The surface covered by this nanobody was a patch of helix, strand and loop, where positively charged side chains sat beside hydrophobic ones and backbone groups lay open to hydrogen bonding. It belongs to an HTH LytTR-type domain-containing protein from Paenibacillus. Every structure and binding effect described here was computed, not measured.

The target, possibly a single domain of that protein: MKIPVVRMKTTGDVDKDFVEIDLVKDVNFVYKWQKTKNSIECLAFFTSNGTYLALTTLREASISFSKYGYKPLDSSTLVNLSRIMETEPAENGSKITFIDHTVTFVRRKLI

The starting nanobody: DVQLQASGGGSVQAGGSLRLSCVASQNLDDDWILGWYRQVPGSQRERVALIYEDDKSYAGSVEGRFTISRDNAKNSIYLQMNNLKPEDSAVYYCRAVLTSTYWGQGTQVTVSS

Predicted starting complex, target first:
């Protein structure tokens, strides 16, 4: 499933800043993001090639992305279960390592 | 370590059904992320189905035709494949993830038109 997104750290090149990403193949996890504390909330999509943004809510995404193997593993984060390589305990939840060796932390204890 | 043994593949005509099984060497409780992937020569493995706790998800190309299930008492994961198409022909691999990722050895599915 490909969706249109904008690069969080824009380069000024339209063809690099406005792209489609594949929710299953490209994205490790999704989280709530605001440019400033007074800005409209959007979702950040973490990929191996950078972080991208879309104007949608975590609530809508948790419903619509569940069919692509996403699961909310804390109040601000959706994780793509198909890209998880390993999990391990952390002080306040779990450390998740993805198949590209990047990591994130979630509050849900997975083991 | 965990060993996964996949079976149930074979040859079938389009429109037919197969049931794949994957038996683990140890108990796979609800903490495990379990799934089926498939691969054709020259391509990367692709997600077919996942099950985690009570949640199931499928690739769009198989949704409505394939069903993943688990039987914790038998340490087993299943893939029921209905209304098979030639494009479903692949080697199917089961996958189990907890502290590490474990793969089955694969089972060939061949669908003829």
């Amino acid at each position: 499933m490909k969706i249109p997104v904008v690069r969080m750290k824009t380069t000024g090149d339209v063809d690099k800043d406005f792209v489609e990403i594949d929710l299953v193949k490209d994205v490790n996890f999704v989280y709530k993001w605001q440019k400033t504390k007074n800005s409209i909330e959007c979702l950040a999509f973490f990929t191996s090639n950078g972080t991208y943004l879309a104007l949608t809510t975590l609530r809508e995404a948790s419903i619509s992305f569940s069919k692509y193997g996403y699961k909310p593993l804390d109040s601000s984060t959706l994780v793509n279960l198909s890209r998880i390589m390993e999990t391990e305990p952390a002080e306040n939840g779990s450390k998740i390592t993805f198949i590209d060796h990047t990591v994130t932390f979630v509050r849900r204890k997975l083991i | 370590d965990v060993q996964l043994q996949a079976s149930g593949g074979g040859s079938v005509q389009a429109g037919g059904s197969l049931r794949l099984s994957c038996v683990a060497s140890q108990n796979l409780d609800d903490d495990w992320i379990l799934g089926w992937y498939r691969q054709v020569p020259g391509s990367q493995r692709e997600r077919v189905a996942l099950i985690y706790e009570d949640d199931k998800s499928y690739a769009g190309s198989v949704e409505g035709r394939f069903t993943i299930s688990r039987d914790n008492a038998k340490n087993s994961i299943y893939l029921q494949m209905n209304n098979l198409k030639p494009e479903d022909s692949a080697v199917y691999y089961c996958r189990a993830v907890l502290t590490s990722t474990y793969w089955g050895q694969g089972t060939q599915v061949t669908v003829s038109s």

Residues are numbered sequentially along each chain, not by an antibody scheme. At the outset, the nanobody's CDR3 loop ran along the target's backbone from Ile84 to Thr87. Its Ile33, Leu50 and Tyr52 gathered around the target's Leu81, while its Glu53 and Asp55 faced the target's Lys71. Each trial altered the parent sequence, meaning the best design up to then, so every changed residue belongs to the nanobody.

The first trial changed Arg95 to Ser in CDR3, where the arginine hydrogen-bonded to the backbone of the target's Ile84. Predicted binding was far weaker. The variant could not be placed reliably on the target, probably because serine is much too short to reach that backbone.

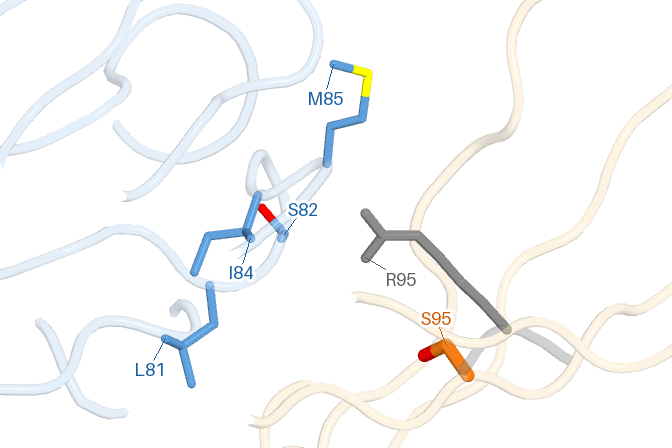
Arg95 to Ser near the target's Ser82 and Ile84, with the old side chain in gray, the new one in orange and target residues in blue. Each close-up shows one of several predicted models, with close polar atoms joined by dashes; the discussion ignores those that don't recur across predictions.

Next came Leu98 to Trp, also in CDR3. The leucine's backbone hydrogen-bonded with the target's Thr87, and its side chain rested against the target's Ile111. The change was predicted to be strongly deleterious, and no dependable binding position emerged. A bulky indole may not fit where the two chains run so close together.

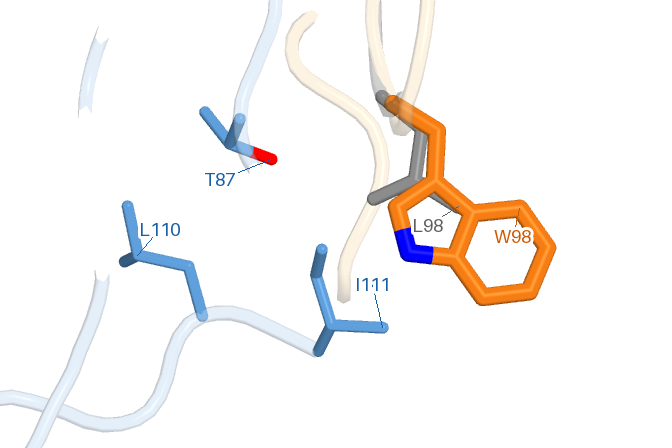
Leu98 to Trp beside the target's Thr87, Leu110 and Ile111.

The third trial combined Val97 to Ser with Leu98 to Ser. The valine grazed the target's Ile84, Met85 and Glu86, next to the leucine's contacts with Thr87 and Ile111. This variant ranked far lower and had no well-defined placement. Stripping two hydrophobic side chains from the loop was a plausible cause, though the trial could not apportion the loss.

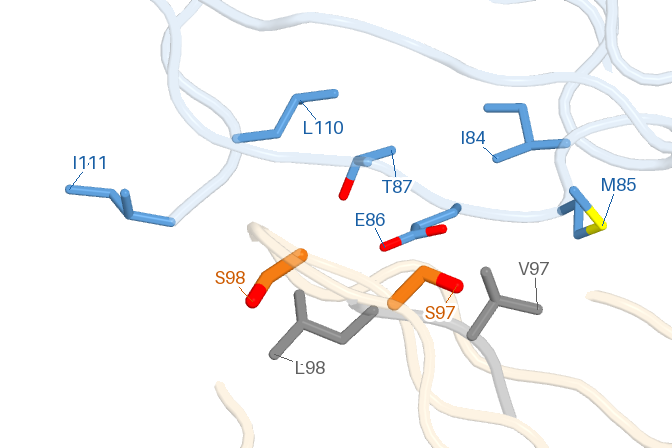
Val97 to Ser and Leu98 to Ser along the target's Ile84 to Thr87, with Ile111 nearby.

In CDR2, Tyr58 to Pro replaced a residue that only brushed the target's Lys67. Predicted affinity was lower. Proline kept that faint contact, but the nanobody's Ser57 exchanged its own contact with Lys67 for a hydrogen bond to the backbone of the target's Ser66. The nanobody's Arg47 also lost its packing against the target's Val24 and Ser82. Proline's rigid backbone may have shifted the surrounding residues.

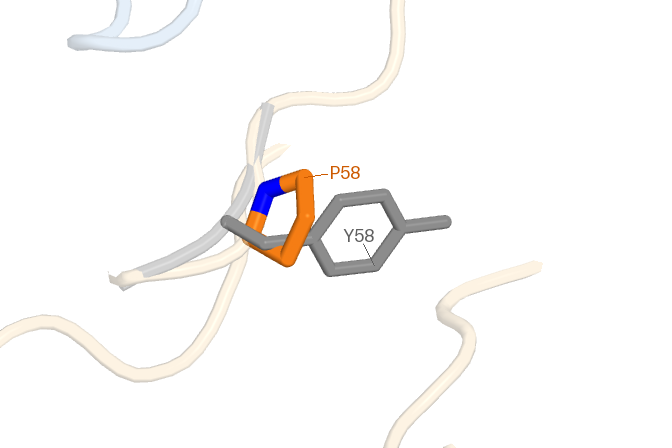
Tyr58 to Pro, with no target residue near enough to be drawn.

Leu98 to Phe returned to the leucine beside the target's Thr87 and Ile111. It was far inferior by the score, and the model of the complex was uncertain. Taken with the tryptophan result, this suggested that the site accommodates aromatic rings poorly.

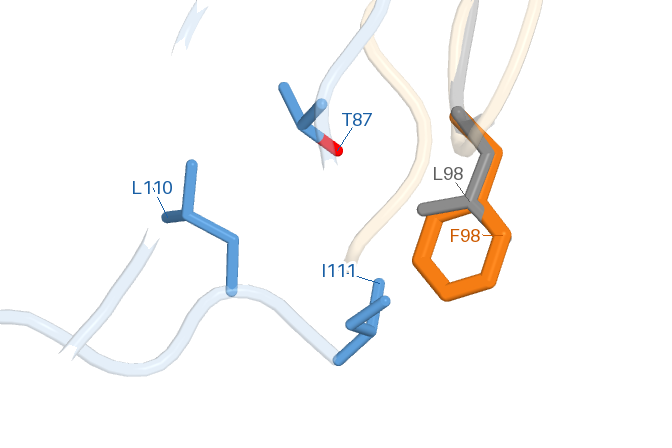
Leu98 to Phe next to the target's Thr87 and Ile111.

The sixth trial paired Tyr52 to Phe with Val97 to Phe. The CDR2 tyrosine lay against the target's Lys71 and Leu81, while the valine skimmed its Ile84 to Glu86. Predicted binding was much weaker, with no trustworthy arrangement of the two proteins. The lost hydroxyl, the added bulk or both could have been responsible.

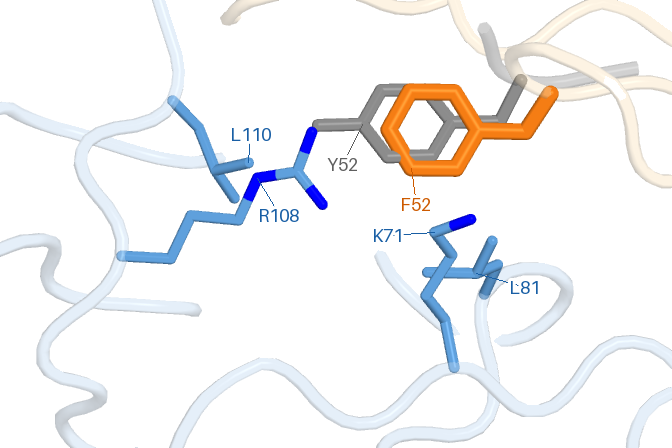
Tyr52 to Phe among the target's Lys71, Leu81, Arg108 and Leu110.

Tyr52 to Phe was then combined with Asp29 to Asn, at a CDR1 position that had no lasting contact with the target. The pair was predicted to be beneficial and became the parent sequence. Phe52 kept the tyrosine's packing against the target's Lys71 and Leu81, Asn29 remained uninvolved, and the nanobody's Leu98 lost its packing against the target's Ile111. These contacts did not explain the gain, and neither change could be credited alone. Since Phe52 was tolerated here, however, Phe97 became the likelier problem in the previous trial.

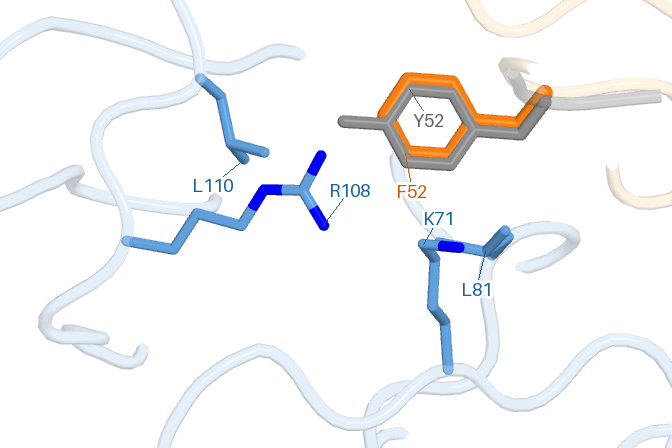
Tyr52 to Phe beside the target's Lys71 and Leu81.

Thr99 to Ser removed a methyl group from a CDR3 residue in light contact with the target's Glu86, Thr87 and Ile111. The variant ranked far lower. Serine still brushed Glu86 and Thr87 but no longer reached Ile111. That seemed too little to account for the drop, so threonine's branched side chain may also have helped hold the loop in shape.

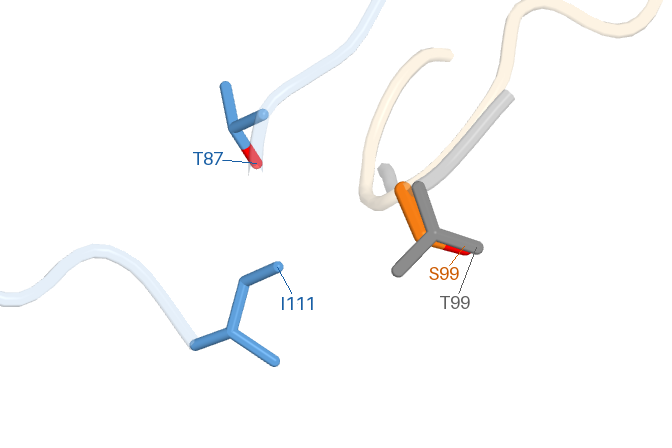
Thr99 to Ser near the target's Thr87 and Ile111.

The ninth trial made Asp31 to Tyr and Phe52 to Leu together. The CDR1 aspartate just reached the target's Leu110, and the phenylalanine leaned on its Lys71 and Leu81. Predicted affinity was far lower, and the nanobody's position could not be established. Crowding at position 31 and loss of the flat ring at 52 were both possible reasons.

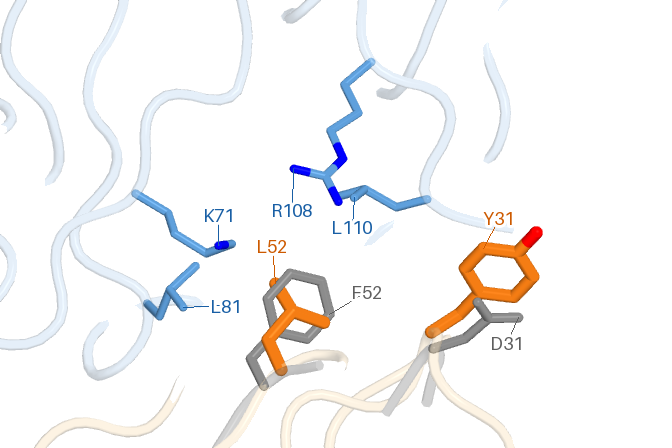
Asp31 to Tyr and Phe52 to Leu, with the target's Lys71, Leu81, Arg108 and Leu110.

Arg95 to Gln altered an arginine that, in this parent sequence, hydrogen-bonded to the backbone of the target's Ser82 and Ile84. The change was predicted to be highly deleterious. Glutamine made no persistent contact with the target. Although it can donate hydrogen bonds, it apparently lacked the reach of arginine, whose charged tip is well suited to backbone carbonyls.

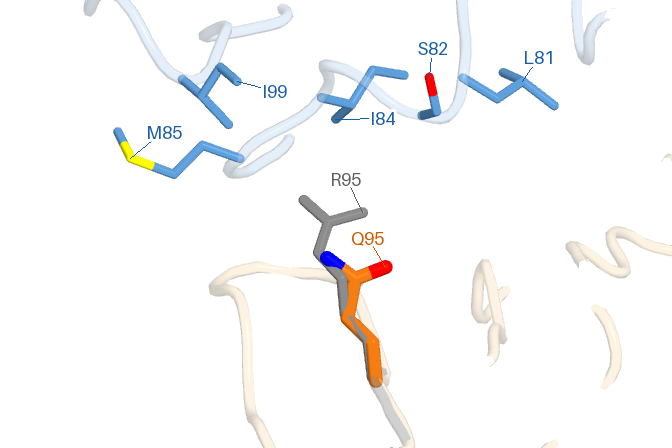
Arg95 to Gln facing the target's Leu81, Ser82, Ile84 and Met85.

Asp31 to Asn swapped an acid for an amide at the edge of the target's Leu110. Predicted binding was stronger, and the change was carried forward. Asparagine touched Leu110 just as lightly, while the nanobody's Phe52 gained packing against the target's Arg108. A neutral residue of the same size may sit more comfortably than a charge beside a hydrophobic side chain.

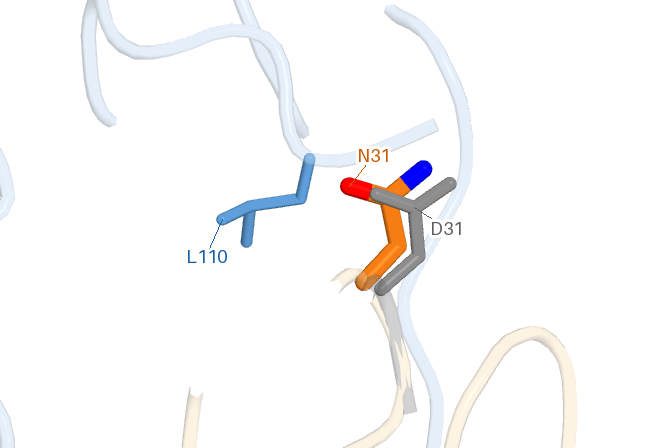
Asp31 to Asn beside the target's Leu110.

The twelfth trial changed Leu50 to Thr in CDR2, where the leucine nestled against the target's Leu81 and Ser82. It was inferior by the score. Threonine lost that packing and only grazed the target's Gly69, suggesting that a longer hydrophobic side chain was needed to cover Leu81.

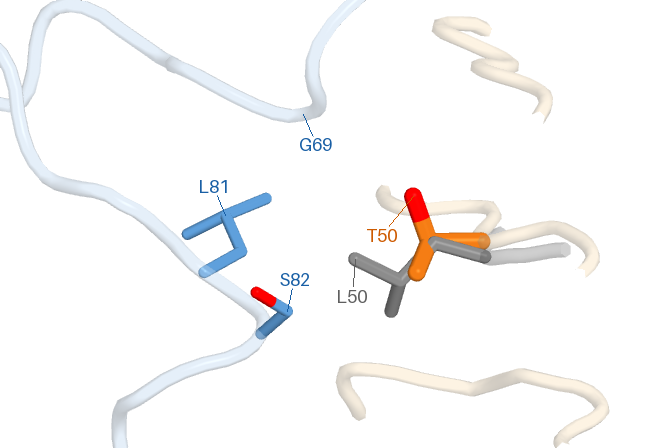
Leu50 to Thr with the target's Gly69, Leu81 and Ser82.

Asp55 to Arg reversed the charge of a residue that formed a salt bridge with the target's Lys71. Predicted affinity was much lower, and no convincing complex was modelled. The change most likely turned an attraction to the lysine into a repulsion.

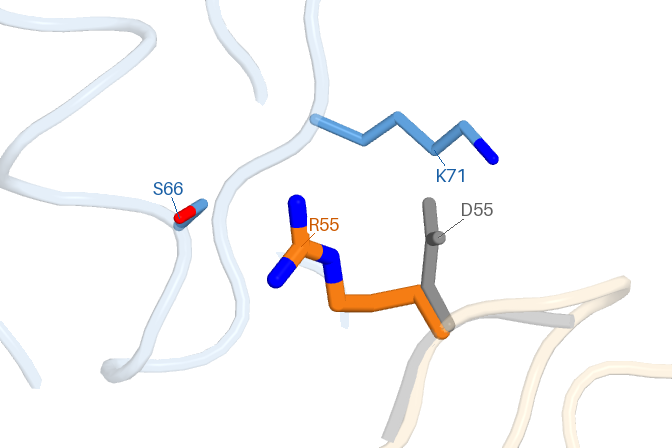
Asp55 to Arg near the target's Ser66 and Lys71.

Leu98 to Lys came next, at a leucine whose steady contacts were now its backbone hydrogen bonds with the target's Thr87. The variant ranked lower. Lysine preserved those bonds and added packing against the target's Ile111, so the contacts did not account for the result. Its charge may have been unwelcome near the target's hydrophobic Leu110 and Ile111.

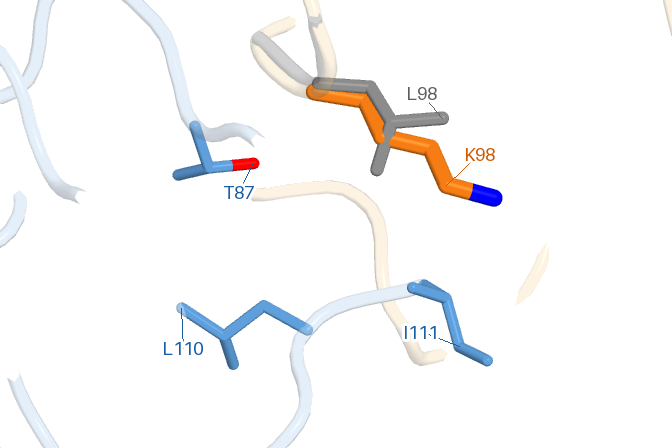
Leu98 to Lys alongside the target's Thr87, Leu110 and Ile111.

The fifteenth trial joined Ser57 to Met with Ser100 to Thr. The first serine sat against the target's Lys67, and the second lightly touched its Met85 and Glu86. Together the changes were predicted to be deleterious. Met57 contacted the target's Lys67 and Gly69, and Thr100 stayed peripheral. The nanobody's Arg47 and Thr99 even gained hydrogen bonds to the target's backbone, at Tyr68 and Thr87 respectively. The added contacts left the loss unexplained, and neither change could be singled out.

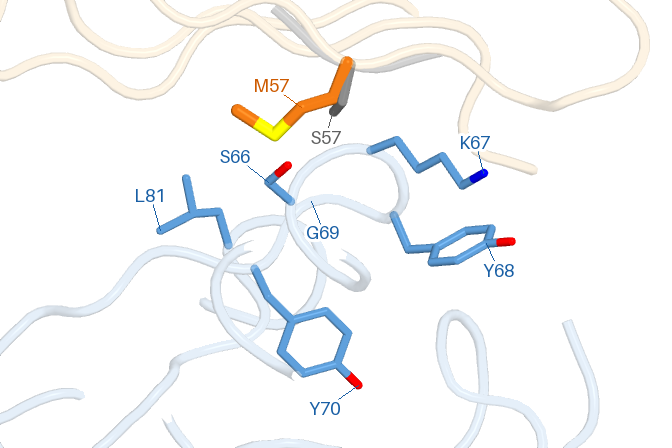
Ser57 to Met by the target's Ser66 to Tyr70.

Ser57 to Gln changed the serine beside the target's Lys67 on its own. Predicted binding was far weaker. Glutamine hydrogen-bonded to the backbone of the target's Ser66 and met its Gly69, but the nanobody's Phe52 lost contact with the target's Arg108. Making room for a longer side chain may have nudged CDR2 out of place.

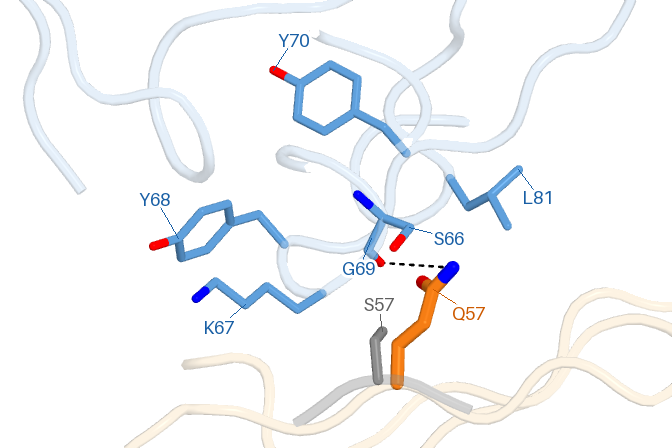
Ser57 to Gln near the target's Ser66, Lys67 and Gly69.

Phe52 to Glu and Arg95 to Asn were tried together. The ring lay against the target's Lys71, Leu81 and Arg108, and the arginine bonded to the backbone of its Ser82 and Ile84. The variant ranked far lower and could not be positioned with any certainty. Shortening residue 95 fitted the earlier losses there, though putting a charge beside Leu81 may also have contributed.

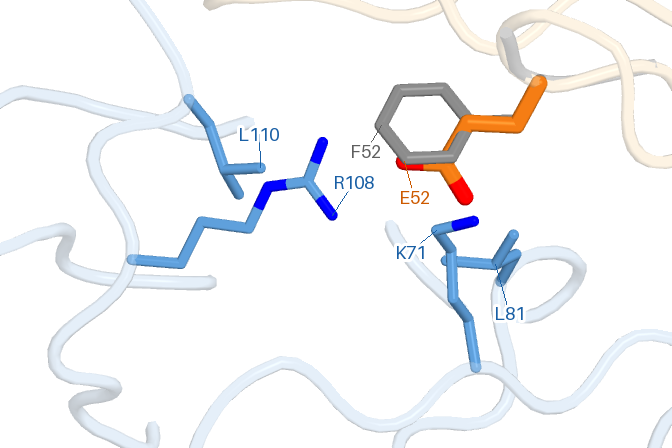
Phe52 to Glu, with the variant laid onto the earlier design's pose near the target's Lys71, Leu81 and Arg108.

Leu98 to Ser was then made alone, at the residue hydrogen-bonded through its backbone to the target's Thr87. It was far inferior by the score. Those bonds survived, and the nanobody's Phe52 gained contact with the target's Leu110, so no lost contact explained the drop. Across the variants at 98, a medium-sized aliphatic side chain seemed to fit best, perhaps by shielding the backbone bonds without crowding them.

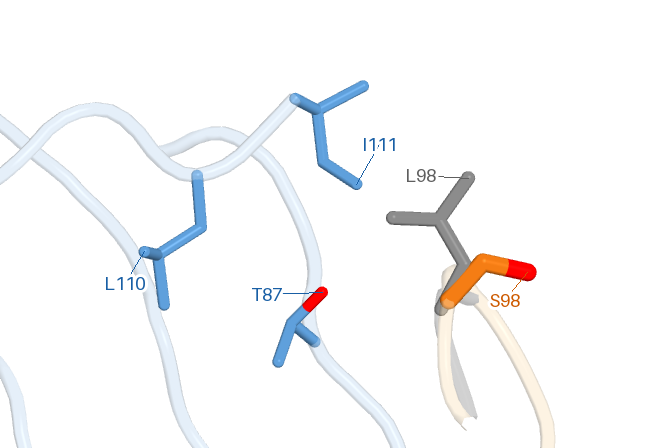
Leu98 to Ser near the target's Thr87 and Ile111.

Ser57 to Ala removed the hydroxyl from the serine next to the target's Lys67. Predicted affinity was higher, and the change was kept. Alanine settled against the target's Tyr68 instead, and the nanobody's Arg47 gained hydrogen bonds to the target's Ser82 and Tyr68 backbone. A small nonpolar residue probably allowed a closer fit than serine or the longer side chains tried there.

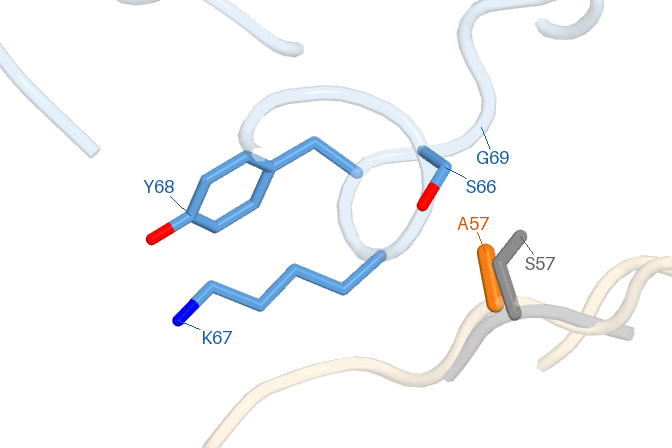
Ser57 to Ala beside the target's Ser66, Lys67, Tyr68 and Gly69.

That variant was the best overall, carrying Asp29 to Asn, Asp31 to Asn, Tyr52 to Phe and Ser57 to Ala. It ranked far higher than the starting nanobody, and its interface was modelled with confidence.

The final sequence: DVQLQASGGGSVQAGGSLRLSCVASQNLNDNWILGWYRQVPGSQRERVALIFEDDKAYAGSVEGRFTISRDNAKNSIYLQMNNLKPEDSAVYYCRAVLTSTYWGQGTQVTVSS

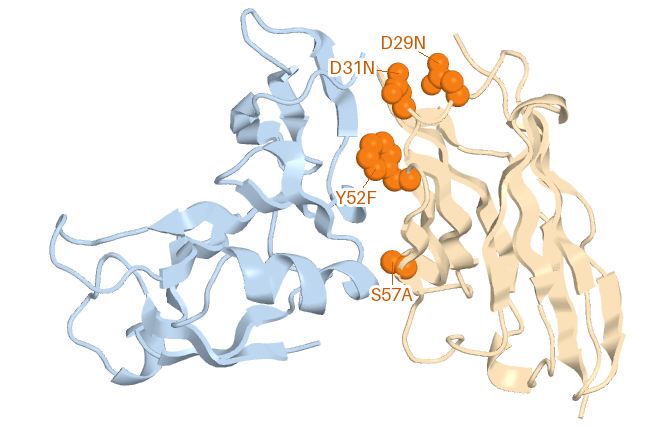
The whole final complex, with the target in pale blue, the nanobody in pale orange and the side chains that differ from the start as orange spheres.

Against this target, the predictions favored a binder that satisfies exposed backbone. Arg95 reached the target's Ser82 and Ile84, Leu98 and Thr101 paired with its Thr87 and Met85, and Arg47 bonded to its Tyr68 and Ser82. They also favored hydrophobic cover for the target's Leu81 and Ile84, supplied by the nanobody's Ile33, Leu50, Phe52 and Val97. Acidic side chains complemented the target's positive charges, with Glu53 and Asp55 bridging to Lys71 and Glu53 also to Arg108.

Toward the edges, the preferred choices were a neutral asparagine at 31, a small alanine at 57 and the original threonine at 99. The predictions argued against shortening Arg95 or Leu50, placing a positive charge at 55, a long side chain at 57 or proline at 58, and replacing Leu98 with an aromatic, charged or small polar residue.